Researcher: The target is a thioredoxin-dependent peroxiredoxin from Halobacteria, or possibly one domain of it. The binder is a 72-residue minibinder.

Target sequence: MLDVGDDAPEFELPNQRGDSVRRSDFDGQRLVVYFYPRANTDGCTTEACEFDDAKPAFADLDAHIVGISDDPVDDLESFAGEYDLSFDLLSDEYGEVATLYESYGEKQLFGNTFDGVFRNTYVVGPEGRIEEVYEGVSPEGHAEAVLEDLE

Starting binder: GATEEELEEALAVVRASQNQRRMLMRIIRRYERGGDFSPEEAERLKRELAEVEENLRRARRRFYELLDELNQ

Predicted structure:
Amino acid sequence: MLDVGDDAPEFELPNQRGDSVRRSDFDGQRLVVYFYPRANTDGCTTEACEFDDAKPAFADLDAHIVGISDDPVDDLESFAGEYDLSFDLLSDEYGEVATLYESYGEKQLFGNTFDGVFRNTYVVGPEGRIEEVYEGVSPEGHAEAVLEDLE
Amino acid sequence: GATEEELEEALAVVRASQNQRRMLMRIIRRYERGGDFSPEEAERLKRELAEVEENLRRARRRFYELLDELNQ
Repeated sequence: MLDVGDDAPEFELPNQRGDSVRRSDFDGQRLVVYFYPRANTDGCTTEACEFDDAKPAFADLDAHIVGISDDPVDDLESFAGEYDLSFDLLSDEYGEVATLYESYGEKQLFGNTFDGVFRNTYVVGPEGRIEEVYEGVSPEGHAEAVLEDLE
Repeated sequence: GATEEELEEALAVVRASQNQRRMLMRIIRRYERGGDFSPEEAERLKRELAEVEENLRRARRRFYELLDELNQ
């Protein structure tokens, strides 16, 4: 995991609409960057919907939310449309940004291994430095826990 | 329906494609940092990268389709 006080790595990734979103677009504000393994699965849907429900409360604290996975843009578009998700879902198809955030690596499924995205969350402060780190989170209740820590 | 053997084969393709892309990206990044490759060779490598990236996308879609079928 990156540590509190580290510079948050820069990124530029397409969102679910194909629009470019950069980490530096949020300079001067807080940015919640949450990584998740795969769109449109039970845990990832719960997490996304809870962040979306909390979005007005985050906005009141001048905090923005992005979710990052290795899904292609088309899959993120379908995911956002199905659940009416309004915050940016970013496509890190090759795991390069997740790697910079130490949130990408070997996972095991049915005794087999593959590279994938870990469920980690970072809060990036207005100066572009990491203020909070959440490693290996459970989806349920996570958005509320992050929100409470920002108050 | 999907079998564990089919899933293992699909995962192997995903991993091979990921490794191939990683190797190509190392070369391309060296060129972008002032490597000694010709512009023609750099363009060829970028075209090869695009082919590998398309193959990886297809392999991951196949893997997830099989995973979803197996988990039903």

What is the site like?

Modeller: One part is acidic, with the target's Asp70, Asp71 and Glu93 in loops and Asp75 and Glu96 in helices, alongside Tyr94 and Arg38. Another offers the nonpolar side chains of Leu109, Phe110 and Phe114, along with Asn112 and Asp115. The binder meets both with two helices. The structures and binding effects here are presumably sensible estimates from a prediction model, but none is a measurement.

Researcher: What does R58A do, in the binder's second helix?

Modeller: Predicted affinity is about the same, so the starting design remains the current lead. Neither Arg58 nor alanine has a steady contact with the target. The neighbouring binder residue, Arg57, loses its hydrogen bond to the target's Tyr94, at no apparent cost.

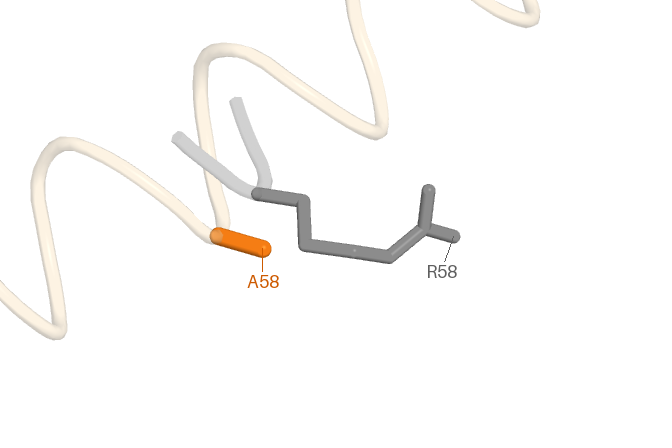
R58A, with no target residue near enough to draw; close-ups show the old side chain in gray, the new one in orange and target residues in blue. Here and below, any dashes link polar atoms that lie close in one sampled model; only those that persist from model to model count as bonds in the text.

Researcher: And R57W, one position earlier?

Modeller: That is expected to hurt, and it is dropped. Arg57 forms a salt bridge with the target's Glu93 and a hydrogen bond with Tyr94. With tryptophan, the binder cannot be placed reliably, so there are no new contacts to read. A bulky, uncharged ring is probably a poor substitute for a flexible cation beside an acidic loop.

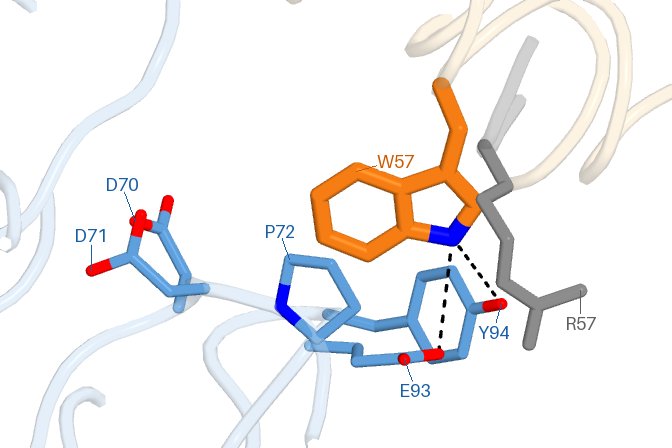
R57W with the target's Asp70, Asp71, Pro72, Glu93 and Tyr94.

Researcher: What about L11V, in the first helix?

Modeller: The modelled interaction gets stronger, and this variant becomes the current lead. Valine rests against the target's Asn112 and Phe114, just as leucine does, while the binder's Phe63 gains contact with Phe114. The shorter side chain may let both helices settle around that ring.

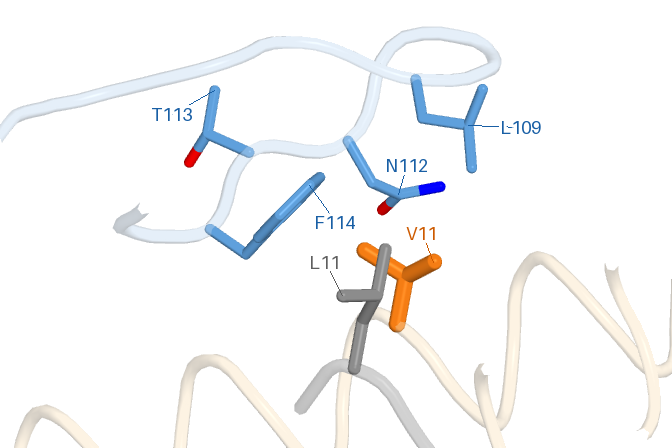
L11V with the target's Leu109, Asn112, Thr113 and Phe114.

Researcher: How do E8K in the first helix and R57Q and R61Q in the second fare together?

Modeller: They score far below the current lead in the prediction and are discarded. Glu8 only grazes the target's Phe110 and Asn112, but Arg57 pairs with Glu93 and Arg61 with Asp75. The variant's placement is too uncertain to assign contacts. Glutamine cannot form salt bridges, which is a plausible cause, though the blame cannot be divided among the three mutations.

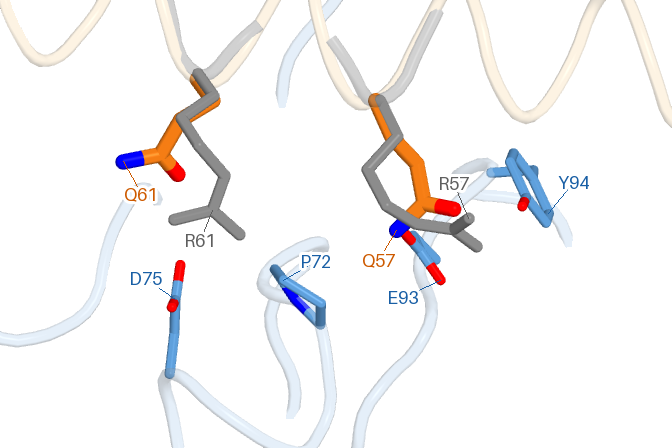
R57Q and R61Q, laid onto the earlier design's pose, with the target's Pro72, Asp75, Glu93 and Tyr94.

Researcher: What happens with F63M, in the second helix?

Modeller: Predicted affinity is higher, making this the current lead. Phe63 lies against the target's Leu109 and Phe114. Methionine keeps Phe114, while the binder's Val11 picks up Leu109 and the backbone of Glu8 hydrogen-bonds to Asn112. A flexible nonpolar chain may fit this patch more easily than a rigid ring.

Contacts shift further away too. The binder's Arg21 trades its salt bridge with Glu96 for a hydrogen bond to the Glu93 backbone, Leu56 leaves Tyr94, and Arg60 loses a hydrogen bond to the Asp70 backbone.

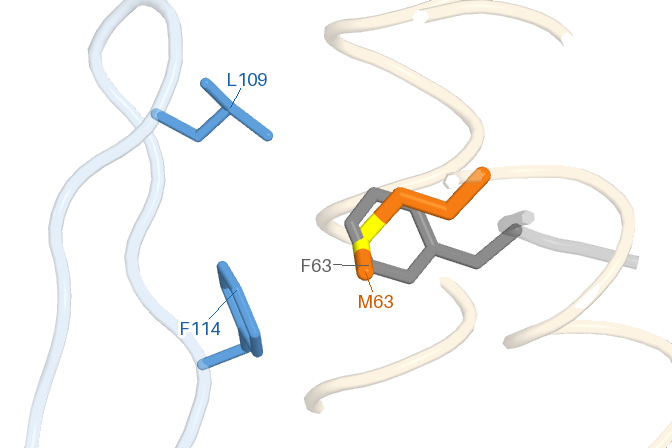
F63M with the target's Leu109 and Phe114.

Researcher: And R21H in the first helix, with N71Q near the binder's end?

Modeller: The pair comes out ahead in the prediction, and both are carried forward. His21 keeps arginine's contact with the target's Tyr94 but gives up the bond to the Glu93 backbone. Neither residue at position 71 touches the target steadily. The binder's Leu56 returns to Tyr94 and Asp68 gains a salt bridge with Arg38, while Met25 and Glu53 lose interactions with Tyr94 and Arg60 loses a hydrogen bond to the Pro37 backbone. A compact ring may suit the tyrosine, but neither mutation is tested alone.

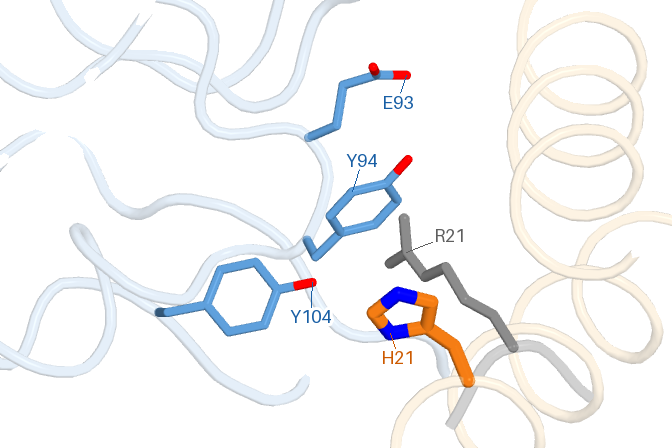
R21H with the target's Glu93, Tyr94 and Tyr104.

Researcher: What does L67Y do, late in the second helix?

Modeller: It makes no real difference to predicted affinity, and the current lead stays. Leucine and tyrosine both lean on the target's Leu109, so the larger ring is accommodated without finding a new partner.

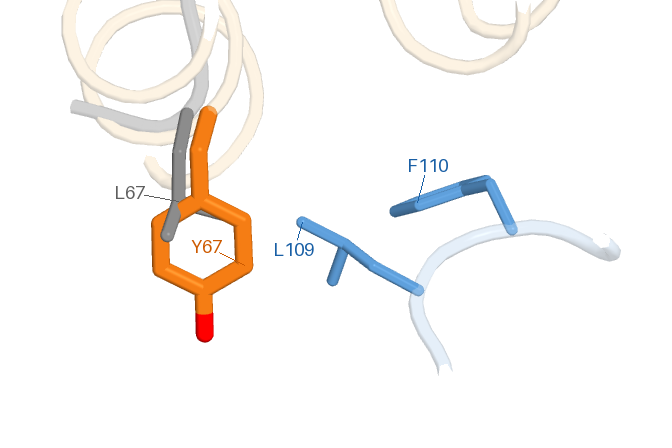
L67Y with the target's Leu109 and Phe110.

Researcher: How about R60K, in the same helix?

Modeller: The prediction puts it level with the current lead, so arginine stays. Arg60 nestles against the target's Asp70 and Asp71 and forms salt bridges with both. Lysine retains only the bridge to Asp70. Keeping a positive charge at this loop appears to be enough.

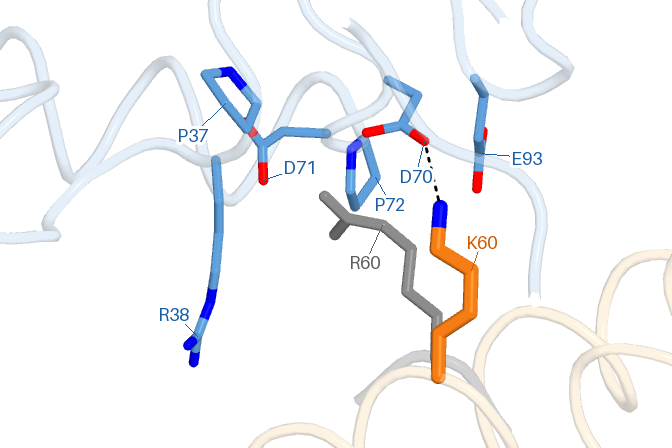
R60K with the target's Pro37, Arg38, Asp70, Asp71, Pro72 and Glu93.

Researcher: Suppose R60K and L67Y are combined with E4M, near the start of the first helix?

Modeller: The modelled interaction is essentially unchanged, and the set is not adopted. Met4 touches the target's Phe110, as glutamate does, and Tyr67 now reaches Phe110 as well as Leu109. Lys60 again pairs only with Asp70. The added nonpolar contact brings no net gain in this combination.

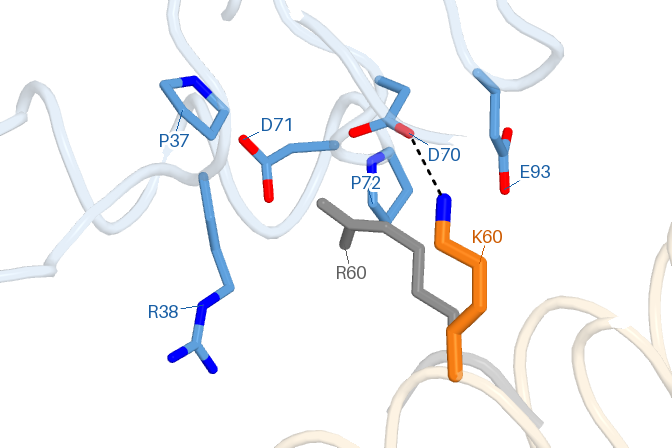
R60K, in the combined variant, with the target's Pro37, Arg38, Asp70, Asp71, Pro72 and Glu93.

Researcher: What about E8A, in the first helix?

Modeller: It is expected neither to help nor to hurt, so the current lead stands. Position 8 hydrogen-bonds to the target's Asn112 through its own backbone, which alanine does equally well. The glutamate side chain seems dispensable.

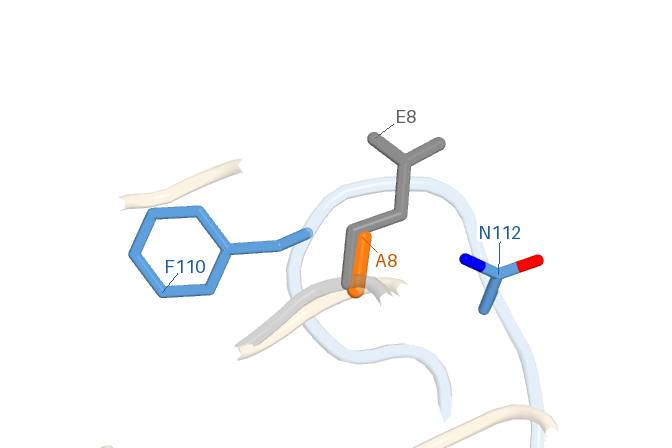
E8A with the target's Phe110 and Asn112.

Researcher: And R60L?

Modeller: Predicted affinity is lower, and arginine is retained. Leucine gives up the salt bridges to the target's Asp70 and Asp71 and merely brushes Arg38. The binder's Met63 also loses contact with Leu109, and Asp68 its bridge to Arg38. Since lysine is tolerated here, the missing charge is the likely problem.

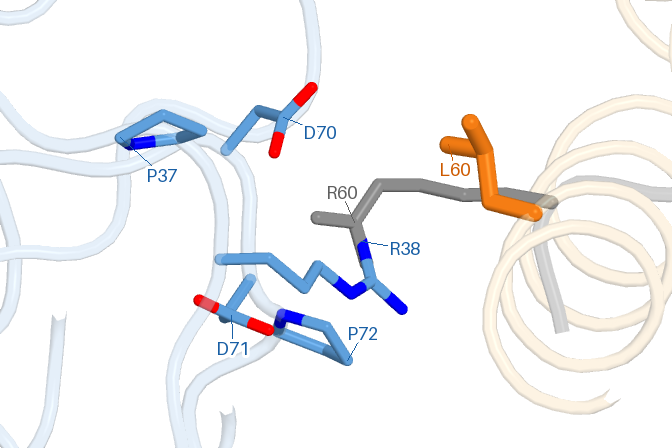
R60L with the target's Pro37, Arg38, Asp70, Asp71 and Pro72.

Researcher: What does A50R do, earlier in the second helix?

Modeller: It scores about even with the current lead in the prediction and is not kept. Neither alanine nor arginine engages the target steadily from here. Extra positive charge seems to offer little without an acidic partner.

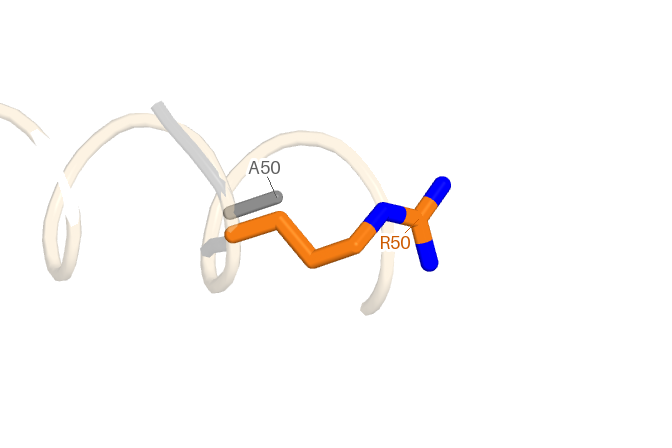
A50R, with no target residue near enough to draw.

Researcher: How do E4M, E8A and L67Y fare together?

Modeller: The modelled interaction gets stronger, and all three enter the current lead. Met4 keeps the contact with the target's Phe110, and Tyr67 spans Leu109 and Phe110. Ala8 now only skims Asn112, without the backbone bond. The binder's Tyr64 gains Leu109 and Phe114, while Val11 lets go of Leu109.

E8A and L67Y are each neutral alone, and E4M with L67Y is neutral alongside R60K, so no single mutation earns the credit. Replacing two glutamates and adding a ring may together make a better nonpolar surface for this patch.

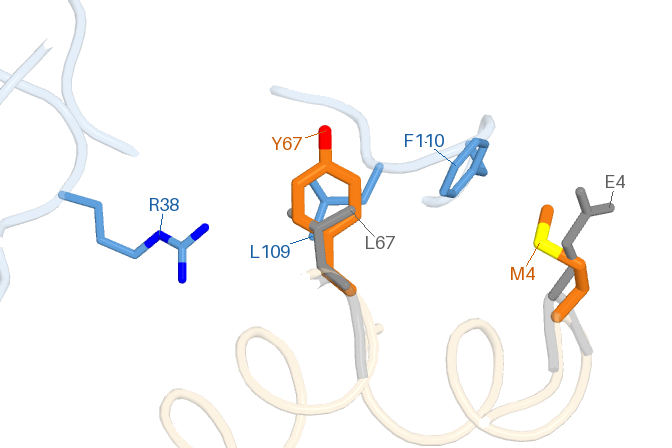
L67Y and E4M with the target's Arg38, Leu109 and Phe110.

Researcher: What about R29L in the first helix, with Y67K?

Modeller: That variant falls far behind in the prediction and is set aside. Arg29 forms a salt bridge with the target's Glu96, and Tyr67 covers Leu109 and Phe110. With both replaced, no dependable binding arrangement emerges. Removing a charge from an acidic partner and putting one beside nonpolar residues could each contribute.

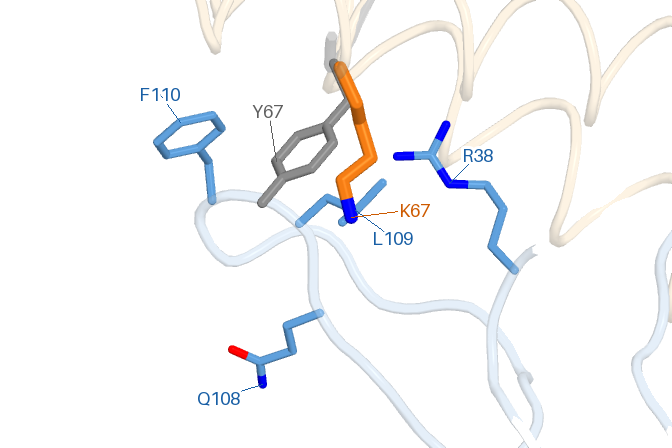
Y67K, laid onto the earlier design's pose, with the target's Arg38, Gln108, Leu109 and Phe110.

Researcher: And R29E with R60H?

Modeller: These are expected to hurt, so the current lead is unchanged. Glu29 has no steady contact and carries the same charge as the target's Glu96, arginine's former partner. His60, shorter and probably mostly uncharged, makes only faint contact with Asp70 in place of the bridges to Asp70 and Asp71. The binder's Tyr64 also slips off Phe114. Lost charge pairing is a reasonable explanation, though the two effects cannot be separated.

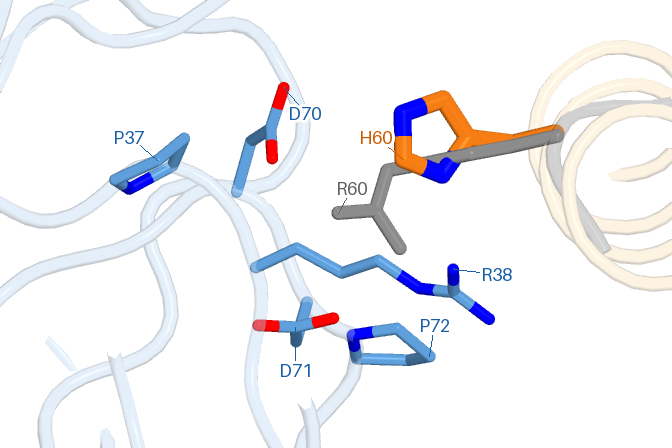
R60H with the target's Pro37, Arg38, Asp70, Asp71 and Pro72.

Researcher: What happens with Q18K in the first helix, together with R60Y?

Modeller: Predicted affinity is much lower, and neither is kept. Gln18 sits against the target's Asp115 and hydrogen-bonds to its backbone, whereas Lys18 bonds to Tyr104 and the Tyr94 backbone. Tyr60 abandons Asp70 and Asp71 for Phe114 and the Asp115 backbone. The binder's Val11 and Val14 lose Phe114, and Arg15 loses its bridge to Glu106, although Leu70 gains Phe110. Such different partners suggest that the binder shifts into a poorer fit, which either mutation might cause.

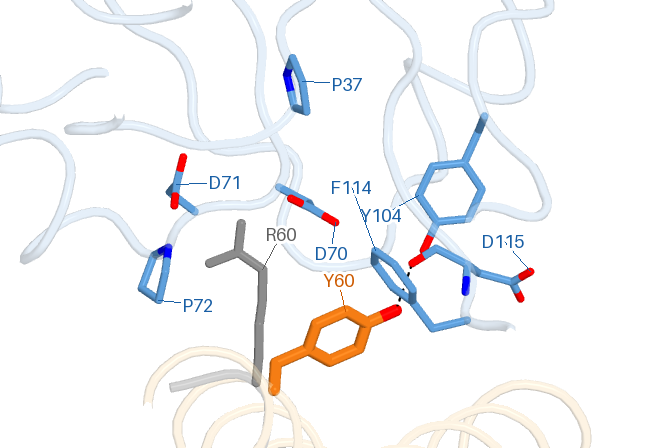
R60Y with the target's Pro37, Asp70, Asp71, Pro72, Tyr104, Phe114 and Asp115.

Researcher: How about R22Y in the first helix, with Y67Q and L70P in the second?

Modeller: The modelled interaction gets much weaker, and the current lead stays. Tyr22 finds no steady partner, whereas arginine pairs with the target's Asp115. Gln67 still touches Leu109 and Phe110, but with a polar amide. Pro70 loses leucine's marginal contact with Phe110 and may disturb the helix end. The binder's Arg57 also leaves Pro72, and Arg60 leaves Asp71. Gains for Ala8 with Asn112, Val11 with Leu109 and Arg15 with Phe114 apparently do not compensate, and no one mutation can be singled out.

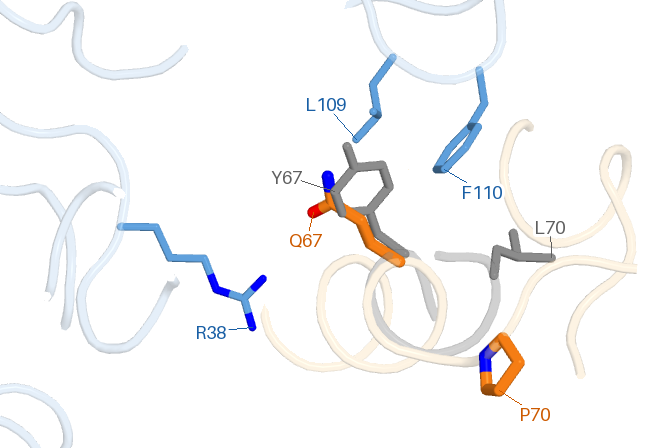
Y67Q and L70P with the target's Arg38, Leu109 and Phe110.

Researcher: Which design is best overall?

Modeller: The one carrying E4M, E8A, L11V, R21H, F63M, L67Y and N71Q. It scores far above the start in the prediction, with a confidently modelled interface.

Final binder: GATMEELAEAVAVVRASQNQHRMLMRIIRRYERGGDFSPEEAERLKRELAEVEENLRRARRRMYELYDELQQ

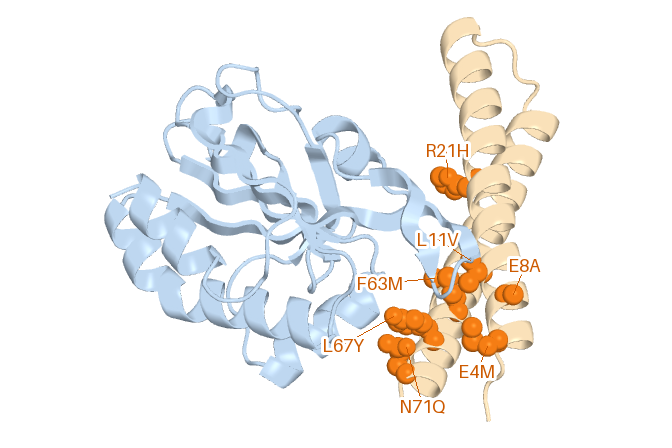
The final complex, with the target in pale blue, the binder in pale orange and the side chains that differ from the start as orange spheres.

Researcher: So what does this target want from a binder?

Modeller: The predictions favor positive charges placed directly against its acidic residues. The binder's Arg57 meets Glu93, and position 60 meets the Asp70 loop, where arginine or lysine serves. Arg61 with Asp75, Arg29 with Glu96 and Arg22 with Asp115 fit the pattern, though they are changed only alongside other mutations. Arg15 pairs with Glu106 and Asp115, and Asp68 answers the target's Arg38.

Around the target's Leu109, Phe110 and Phe114, they favor well-fitted nonpolar side chains: valine over leucine at 11, methionine over phenylalanine at 63, and Met4, Ala8 and Tyr67 as a group, supported by Leu7, Val14 and Tyr64. His21 and Leu56 sit against the target's Tyr94.

They argue against replacing the paired arginines with neutral or acidic residues and, less certainly, against lysine or glutamine at 67, lysine at 18 and proline at 70. Changes at positions that miss the target, such as 50 and 58, are expected to do little.